# Nanobody mutations against the ribonuclease P protein component

The target was the ribonuclease P protein component from Actinomycetota: MPTVGLIRRLRFRDDFLALRRDGRTVRRGPLEVRFRAFDGDQRNSHGCEPRVAYAISRAVGGAVVRNRIRRRLRVLMTDLLDRVDGPPGGDFLVRVLPAAASCDHATLGHHLAAAVGEFSSEEIR

The starting nanobody, numbered sequentially rather than by an antibody scheme, was: QVQLVESGGGLVQAGGSLRLSCAASGFTISGSNTAWYRQAPGKEREWVAAITRITGRLKYADSVKGRFTISRDNAKNTVYLQMNSLKPEDTAVYYCYVSNDGPYWGQGTQVTVSA

Predicted structure:
């Protein structure tokens, strides 16, 4: 489980409020990803390790099904965030909407990659 | 403010070795994607080696595999590129690259490998 320690869990109320207030949202198929980049103070204190939370609609299935989807999404997010050209460090909320009940794993993966990719192309120069 | 300071370049004969350093300030390099790029005269900048931010995986361009080693010292906030068995085609300006809240580039250090 060495990769789990390098993506932290987003869990505190104030961080979710900041994400809702200041975050950018992208929707692809049944996935909605909200992202807020770390500011300078967070960058200096935490490095740039991402923090991720998952919100999976109960309409998708029971607890076993939802936990399986969460596990799959964690693997996919690790790959996407571990790219040299991946998004900057920050907070992510990955929401799985009810329509995901009809999506297979490959289709969810495509949607997640497309959504996260929208945060990767920003150039600062 | 983020600063990247490269050092260790120079002139070396083919078959020789150099060690490049990139000291970072203004942020902690742990948790950042770090890489080396190079640009030879008249060519586009190309990726050479990287340490990924989540898994810490070491990645190398095919042209340098087995000869170059990227490493990181988190206590010194520094990234290294050990270059062994250097060839004239390795001649280039080498740039340190860090991606955190955006891309940051060093000013570059010249490496010249004579035949």
């Amino acid at each position: 489980m060495p990769t789990v320690g390098l993506i932290r869990r987003l869990r505190f109320r104030d961080d979710f409020l900041a994400l809702r207030r200041d975050g950018r949202t992208v929707r692809r198929g049944p996935l909605e990803v909200r992202f807020r980049a770390f500011d300078g103070d967070q960058r200096n204190s935490h490095g740039c390790e991402p923090r991720v939370a998952y919100a999976i609609s109960r309409a998708v299935g029971g607890a076993v099904v939802r936990n399986r989807i969460r596990r799959r999404l964690r693997v996919l997010m690790t790959d996407l965030l571990d790219r040299v050209d991946g998004p900057p460090g920050g907070d992510f909320l990955v929401r799985v909407l009810p329509a995901a009940a009809s999506c297979d794993h490959a289709t969810l993966g495509h949607h997640l990659a497309a959504a996260v990719g929208e945060f990767s192309s920003e150039e600062i120069r | 403010q983020v600063q990247l300071v490269e050092s260790g370049g120079g002139l070396v004969q083919a078959g020789g070795s150099l060690r490049l350093s990139c000291a970072a300030s203004g942020f902690t390099i742990s948790g950042s994607n770090t890489a080396w790029y190079r640009q030879a005269p008249g060519k586009e900048r190309e990726w050479v080696a990287a340490i990924t931010r989540i898994t810490g995986r070491l990645k190398y361009a095919d042209s340098v595999k087995g000869r170059f080693t990227i490493s990181r010292d988190n206590a010194k906030n520094t990234v290294y590129l050990q270059m062994n068995s250097l060839k004239p085609e390795d001649t280039a300006v080498y740039y340190c690259y860090v991606s955190n809240d955006g891309p940051y580039w060093g000013q570059g250090t010249q490496v010249t490998v004579s035949a």

All structures and binding outcomes here were computational predictions, not assay measurements.

## Trial 1: N33S+R53K+G102N

In the binder, CDR1 residue N33 hydrogen-bonded to the backbone of target R83 and lay against V84. R53 in CDR2 bonded to target L81, D82 and P87, while G102 in CDR3 grazed P88. The predicted effect was negative, and the start remained the running best. The variant could not be placed reliably. Lysine may have failed to reproduce arginine's hydrogen bonds, but no mutation was isolated.

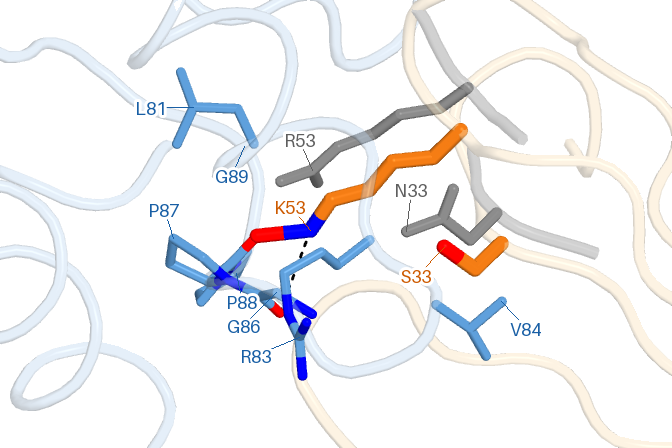
R53K and N33S near target L81, R83, V84 and P87, with old side chains gray, new ones orange and target residues blue. These views use one predicted model apiece and draw its polar contacts as dashes; the discussion ignores those that don't recur across predictions.

## Trial 2: G31Y

G31 in CDR1 only brushed target C48 and E49. Tyrosine there was computed to be unfavorable and gave no trustworthy binding mode. The ring may have lacked room, or the loop may have needed glycine's flexibility.

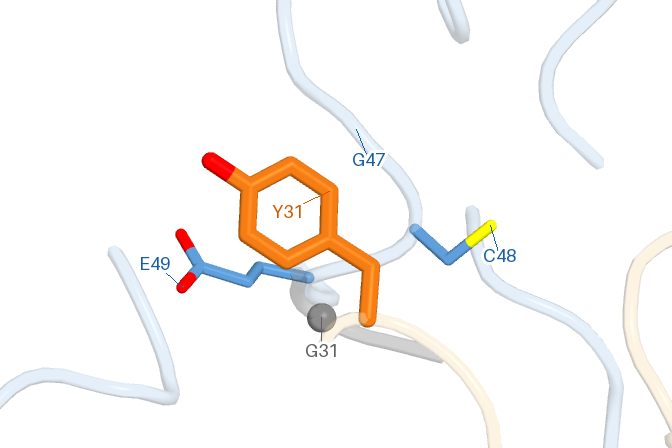
G31Y beside target G47, C48 and E49.

## Trial 3: G26T+N33L+K59T+D101Y

In CDR1, G26 skimmed target R43 and N44, and N33 met R83 and V84. K59 in CDR2 had no stable partner, while D101 in CDR3 formed a salt bridge with target R43. The combination ranked higher and became the running best.

Y101 spread over target F38, D39, G40 and R43. L33 gave up its hydrogen bond but stayed against target V84, now joined by binder W47 and, faintly, T59. T26 made no lasting contact. Broader nonpolar packing plausibly outweighed the lost polar bonds, though the credit belonged to the set.

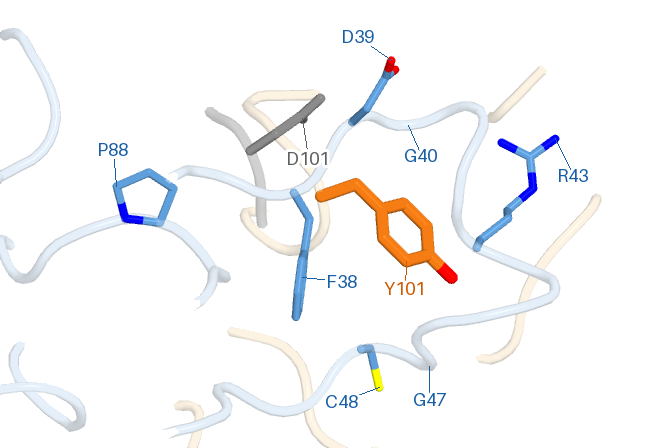
D101Y with target F38, D39, G40 and R43.

## Trial 4: N100G

N100 in CDR3 rested against target C48 and shared a backbone hydrogen bond with G89. Removing its side chain had a positive predicted effect, and G100 was carried forward. The G89 bond survived, and binder S30 gained a backbone bond with target C48. Glycine may have let the target loop settle closer.

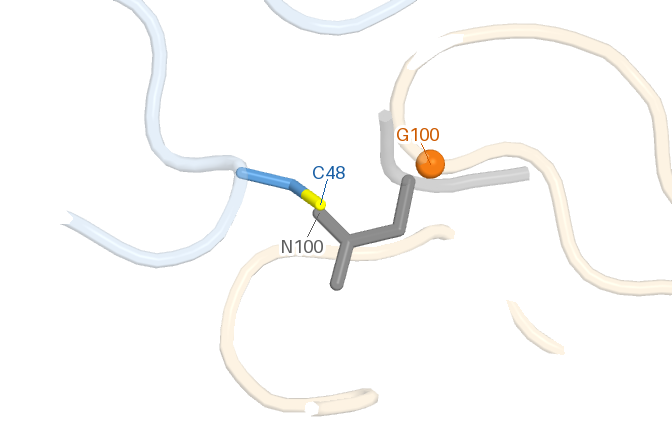
N100G next to target C48.

## Trial 5: I54M

I54 in CDR2 sat among target I7, P50, L81 and D82. The methionine variant ranked lower. It kept those neighbors and added target L6, but binder S30 lost its bond to C48. A long, flexible side chain perhaps suited this mostly hydrophobic patch less than a compact, branched one.

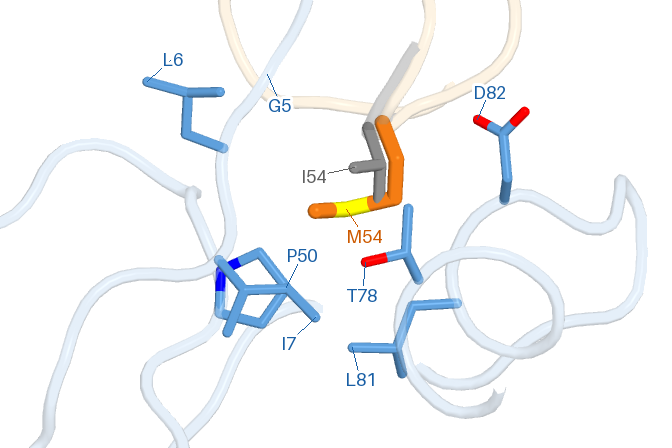
I54M among target L6, I7, P50, L81 and D82.

## Trial 6: F27Y+T52I+G56F+G102L

Binder T52 hydrogen-bonded to target D82. F27, G56 and G102 made only glancing contact with target R43, D82 and P88, respectively. The predicted effect was strongly negative, with no dependable placement. Isoleucine could not supply threonine's hydroxyl, and phenylalanine may have crowded the same aspartate, but neither explanation was tested alone.

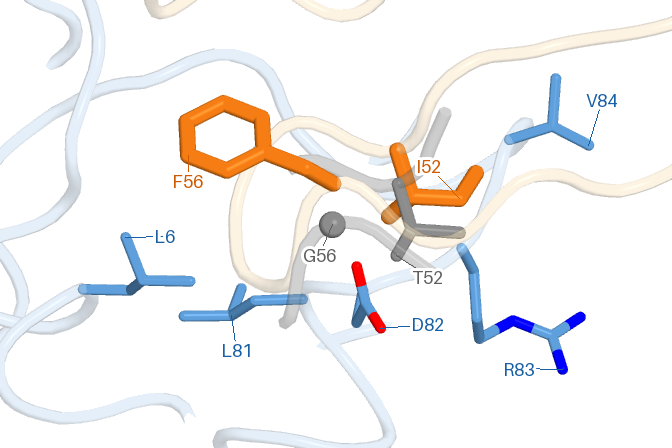
T52I and G56F around target D82, R83 and V84.

## Trial 7: L33S+T59K+G100N+G102N

Binder L33 leaned on target V84, which T59 also brushed. G100 bonded to the backbone of target G89, and G102 grazed P88. This variant ranked far lower.

S33 scarcely reached the target, and K59 and N102 found no steady partners. N100 returned to target C48, while binder S30 lost its bond there and R53 left target P50 and P88. Undoing N100G and thinning the cover over V84 probably both contributed.

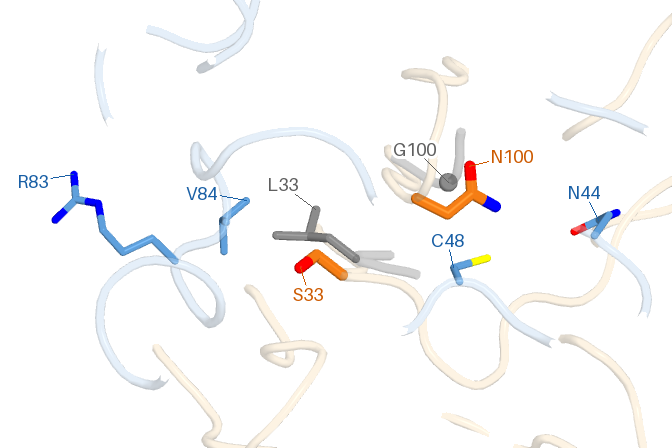
G100N and L33S with target C48, R83 and V84.

## Trial 8: Y101D

Binder Y101 covered target F38, D39, G40, R43 and C48. Restoring the original aspartate was computed to be unfavorable. D101 only skimmed the loop, with no salt bridge, and the backbone bonds from binder S30 and G100 disappeared. This isolated reversal suggested that a larger, less polar side chain helped hold the loop.

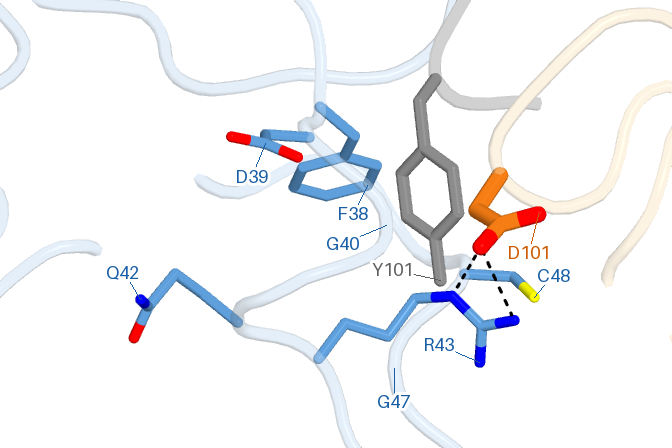
Y101D against target F38, G40, R43 and C48.

## Trial 9: T55I+G100N+Y101D

T55 in CDR2 bonded to target D82 through both backbone and side chain. Binder G100 bonded to G89, and Y101 lay across the F38 loop. Together the mutations were computed to be highly unfavorable.

I55 kept the backbone bond but lacked the hydroxyl. Salt bridges appeared from binder D101 to target R43 and from binder R57 to D82, without compensating. Since N100 and D101 had each fared worse in isolated comparisons, the cost of T55I remained uncertain.

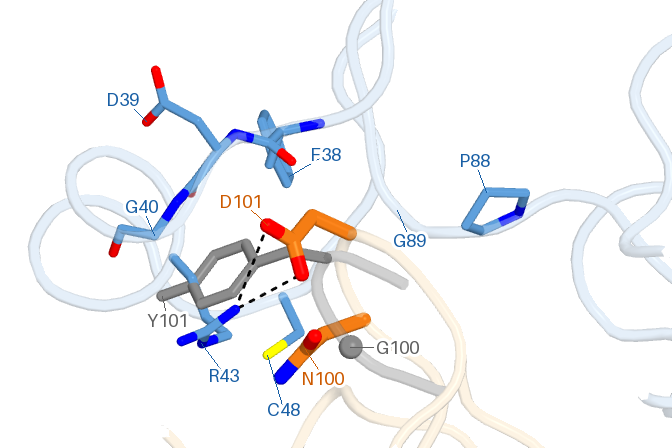
Y101D and G100N near target F38, R43, C48 and G89.

## Trial 10: T28I+R53G+S99G

Binder R53 lay against target P50 and P88 and hydrogen-bonded to C48, D82 and P87. T28 and S99 lightly met target C48 and P88, respectively. The variant ranked below the running best.

The binder shifted. G53 made backbone bonds to target G5 and D82, while I28 and G99 had no stable contacts. Binder G100 lost G89, and Y101 lost F38 and C48. Removing the arginine's long reach was a plausible, unisolated cause.

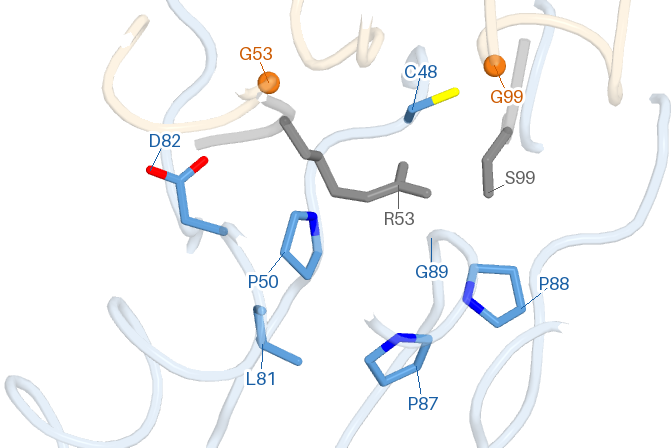
R53G and S99G with target C48, P50, D82, P87 and P88.

## Trial 11: T55S+G100Q+Y101W

Binder T55 bonded to and pressed against target D82, G100 bonded to G89, and Y101 spanned F38 to C48. The predicted effect was negative.

S55 preserved the hydrogen bonds but not the packing. W101 reached target A37 while leaving R43 and C48. Q100 settled against C48, and binder S30 lost its bond there, as it had with asparagine. A side chain at 100 may again have intruded.

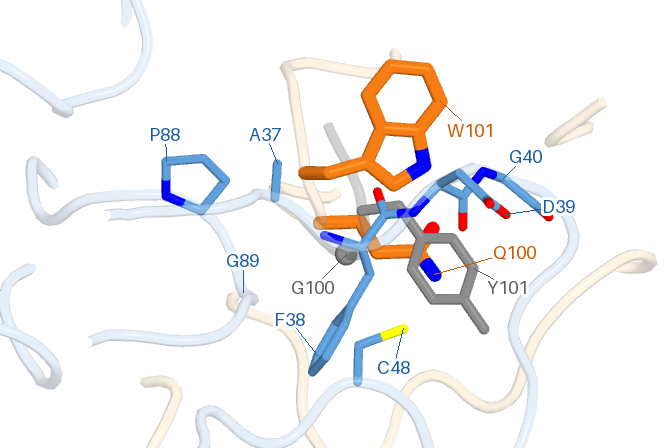
Y101W and G100Q beside target A37, F38, G40 and C48.

## Trial 12: P103E

P103 in CDR3 had no persistent contact with the target. Glutamate was computed to be favorable and joined the running best.

E103 hydrogen-bonded to target S121 and rested against P88 and E123. Binder W47 and A50 closed on V84, and Y101 bonded to the backbone of target G47. Reaching the target's C-terminal stretch, perhaps helped by releasing proline's backbone constraint, seemed the likely benefit. The S30 and G100 backbone bonds were lost, so neither was indispensable.

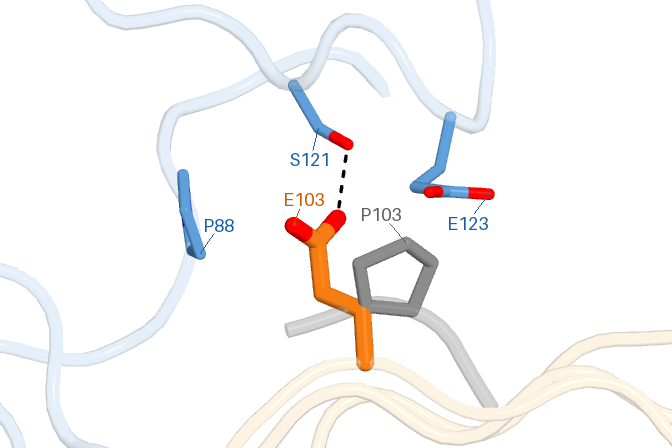
P103E with target P88, S121 and E123.

## Trial 13: S99F

S99 in CDR3 sat at the fringe of target P88 and G89. Phenylalanine ranked much lower. Its ring met target P87, P88 and I124, but binder Y37 lost I124, A50 lost V84 and R53 lost P50. The added bulk apparently displaced existing packing.

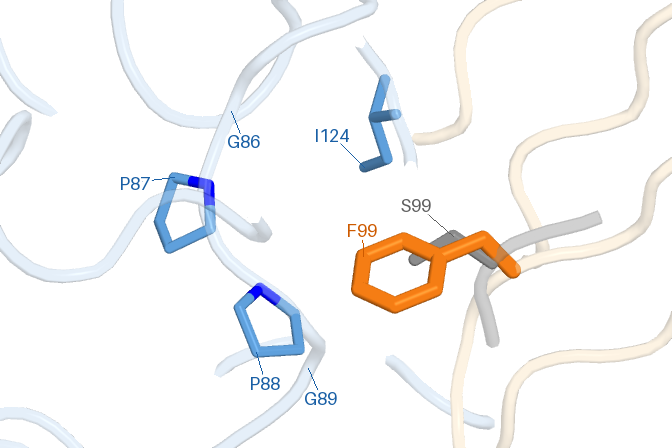
S99F among target P87, P88 and I124.

## Trial 14: S32K

S32 in CDR1 made slight contact with target C48. Lysine had a large negative predicted effect. It lay against C48, but the binder moved, separating R53 from target P50 and Y101 from Q42 and R43. The long chain probably could not fit the earlier arrangement.

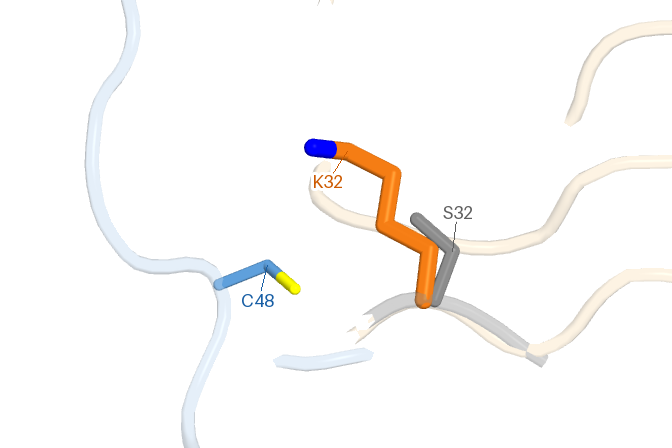
S32K next to target C48.

## Trial 15: T52N+R57Y+G102N

Binder T52 hydrogen-bonded to target D82, R57 brushed that aspartate, and G102 grazed F38 and D39. The set was computed to be very unfavorable and yielded no credible complex. Disturbing the polar partners of D82 may have mattered. However, every variant replacing G102 had also ranked lower, always with other mutations, so the cause stayed unresolved.

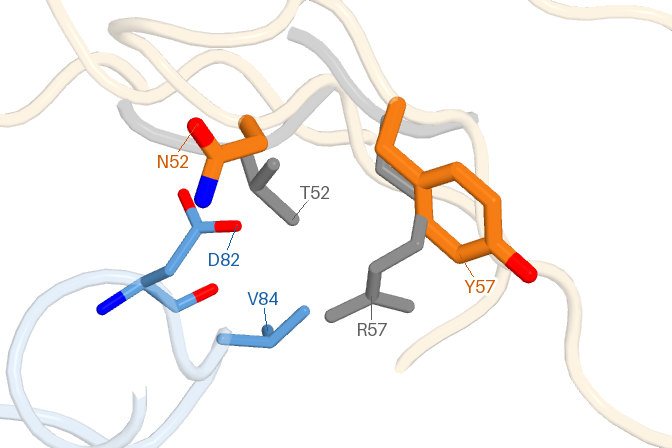
T52N and R57Y near target D82 and V84, with the variant overlaid on the earlier design's pose.

## Trial 16: S30R+R53E+Y97R

Binder S30 skimmed target C48, R53 engaged P50, D82, P87 and P88, and Y97 in CDR3 lay against I124. The variant ranked far below the running best, and its position on the target was uncertain. Glutamate could not donate arginine's side-chain hydrogen bonds, and R97 put charge at a hydrophobic contact. Either could have contributed.

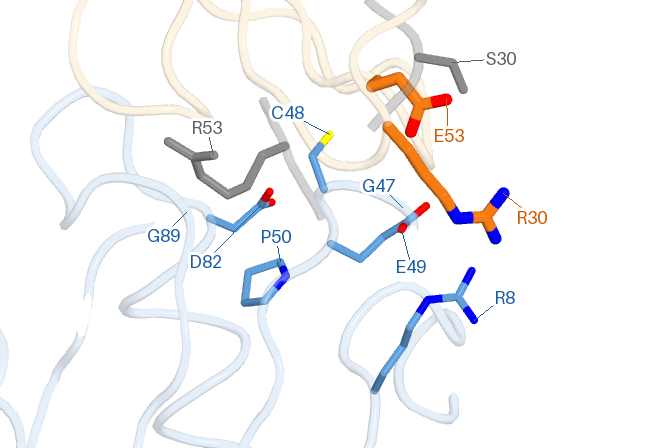
R53E and S30R near target C48, E49, P50 and D82, with the variant superimposed on the earlier design's pose.

## Trial 17: S99K

Binder S99 still only brushed target P88 and G89. The predicted effect of lysine was strongly negative. K99 bonded to the backbones of target V84 and G86, but binder R53 lost P50 and P88, and E103 lost P88. As with phenylalanine, a large side chain seemed to gain contacts at its neighbors' expense.

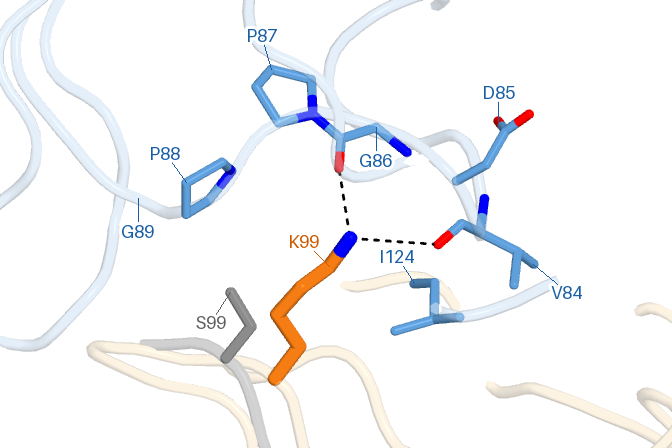
S99K with target V84, G86 and P88.

## Trial 18: Y104F

Y104 in CDR3 made marginal contact with target G40. The ranking was essentially unchanged, and the running best kept tyrosine. F104 had no consistent partner, suggesting that the hydroxyl contributed little.

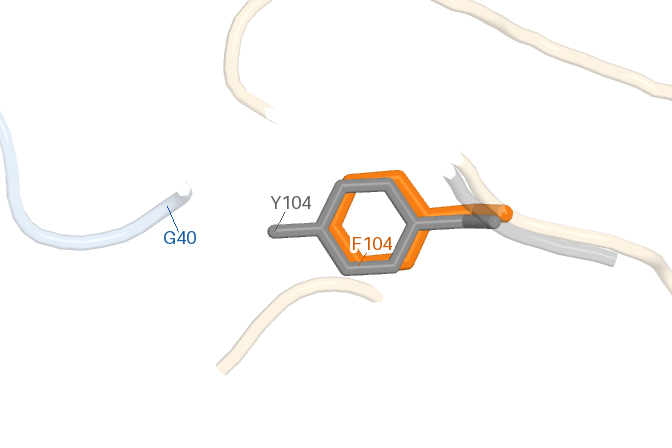
Y104F near target G40.

## Trial 19: I54V+Y101L+Y104F

Binder I54 contacted target I7, P50, L81 and D82. Y101 lay along Q42, R43, H46, G47 and C48, bonding to G47, and Y104 grazed G40. The combination was computed to be favorable and became the running best.

V54 left P50 but met target G5 and L6, adding a backbone bond with L6. L101 contacted F38, G40, Q42, G47 and C48 and made a backbone bond with G40. Binder F27 gained target Q42, which F104 just reached. The smaller side chains may have let the backbones approach. Y104F alone had been neutral, pointing toward the other two mutations without separating them.

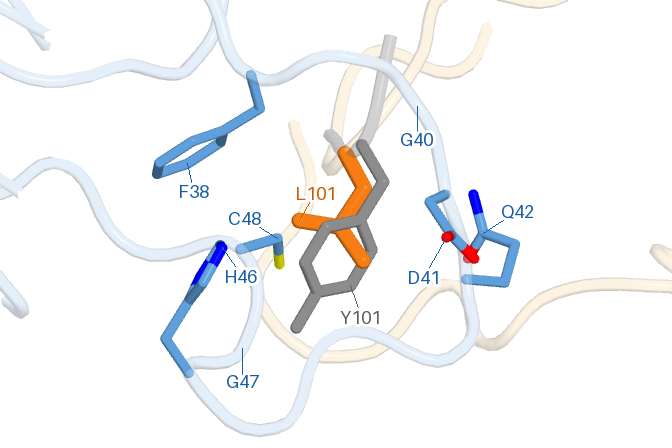
Y101L among target F38, G40, Q42, G47 and C48.

## The overall best design

The trial 19 design, G26T+N33L+I54V+K59T+N100G+D101L+P103E+Y104F relative to the start, ranked far higher than the start and had a confidently predicted interface.

Its sequence was: QVQLVESGGGLVQAGGSLRLSCAASTFTISGSLTAWYRQAPGKEREWVAAITRVTGRLTYADSVKGRFTISRDNAKNTVYLQMNSLKPEDTAVYYCYVSGLGEFWGQGTQVTVSA

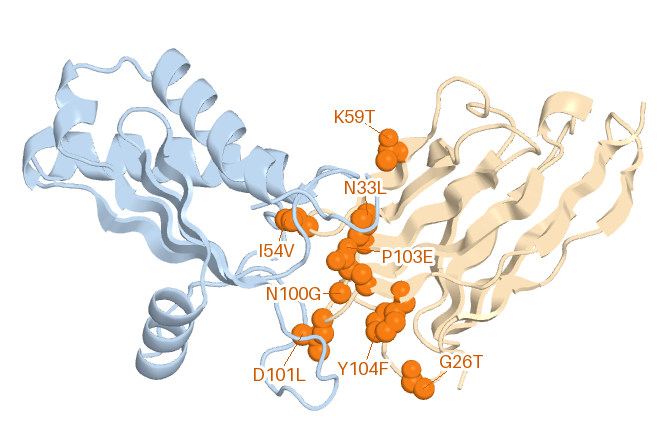
The final complex, with the target pale blue, the binder pale orange and side chains differing from the start as orange spheres.

## What the predictions favored for this target

The predictions favored a CDR2 anchored on target D82, with hydroxyl-bearing T52 and T55 and with R53 extending to P50, P87 and P88. Beside them, binder position 54 suited a compact, branched hydrophobe against target L6, I7 and L81. Nonpolar L33, W47 and A50 covered target V84.

In CDR3, the preferred pattern was small S99, glycine at 100, and leucine or tyrosine at 101 against the target loop from F38 to C48. E103 reached target S121, while binder Y97 and framework residues Y37 and W105 gathered around I124.

The predictions argued against large side chains at binder positions 31, 32 and 99, methionine at 54 and aspartate at 101. Replacing T52, R53, T55 or G102 also looked risky, though only combined mutations tested them. New contacts and salt bridges were not enough when existing packing was lost.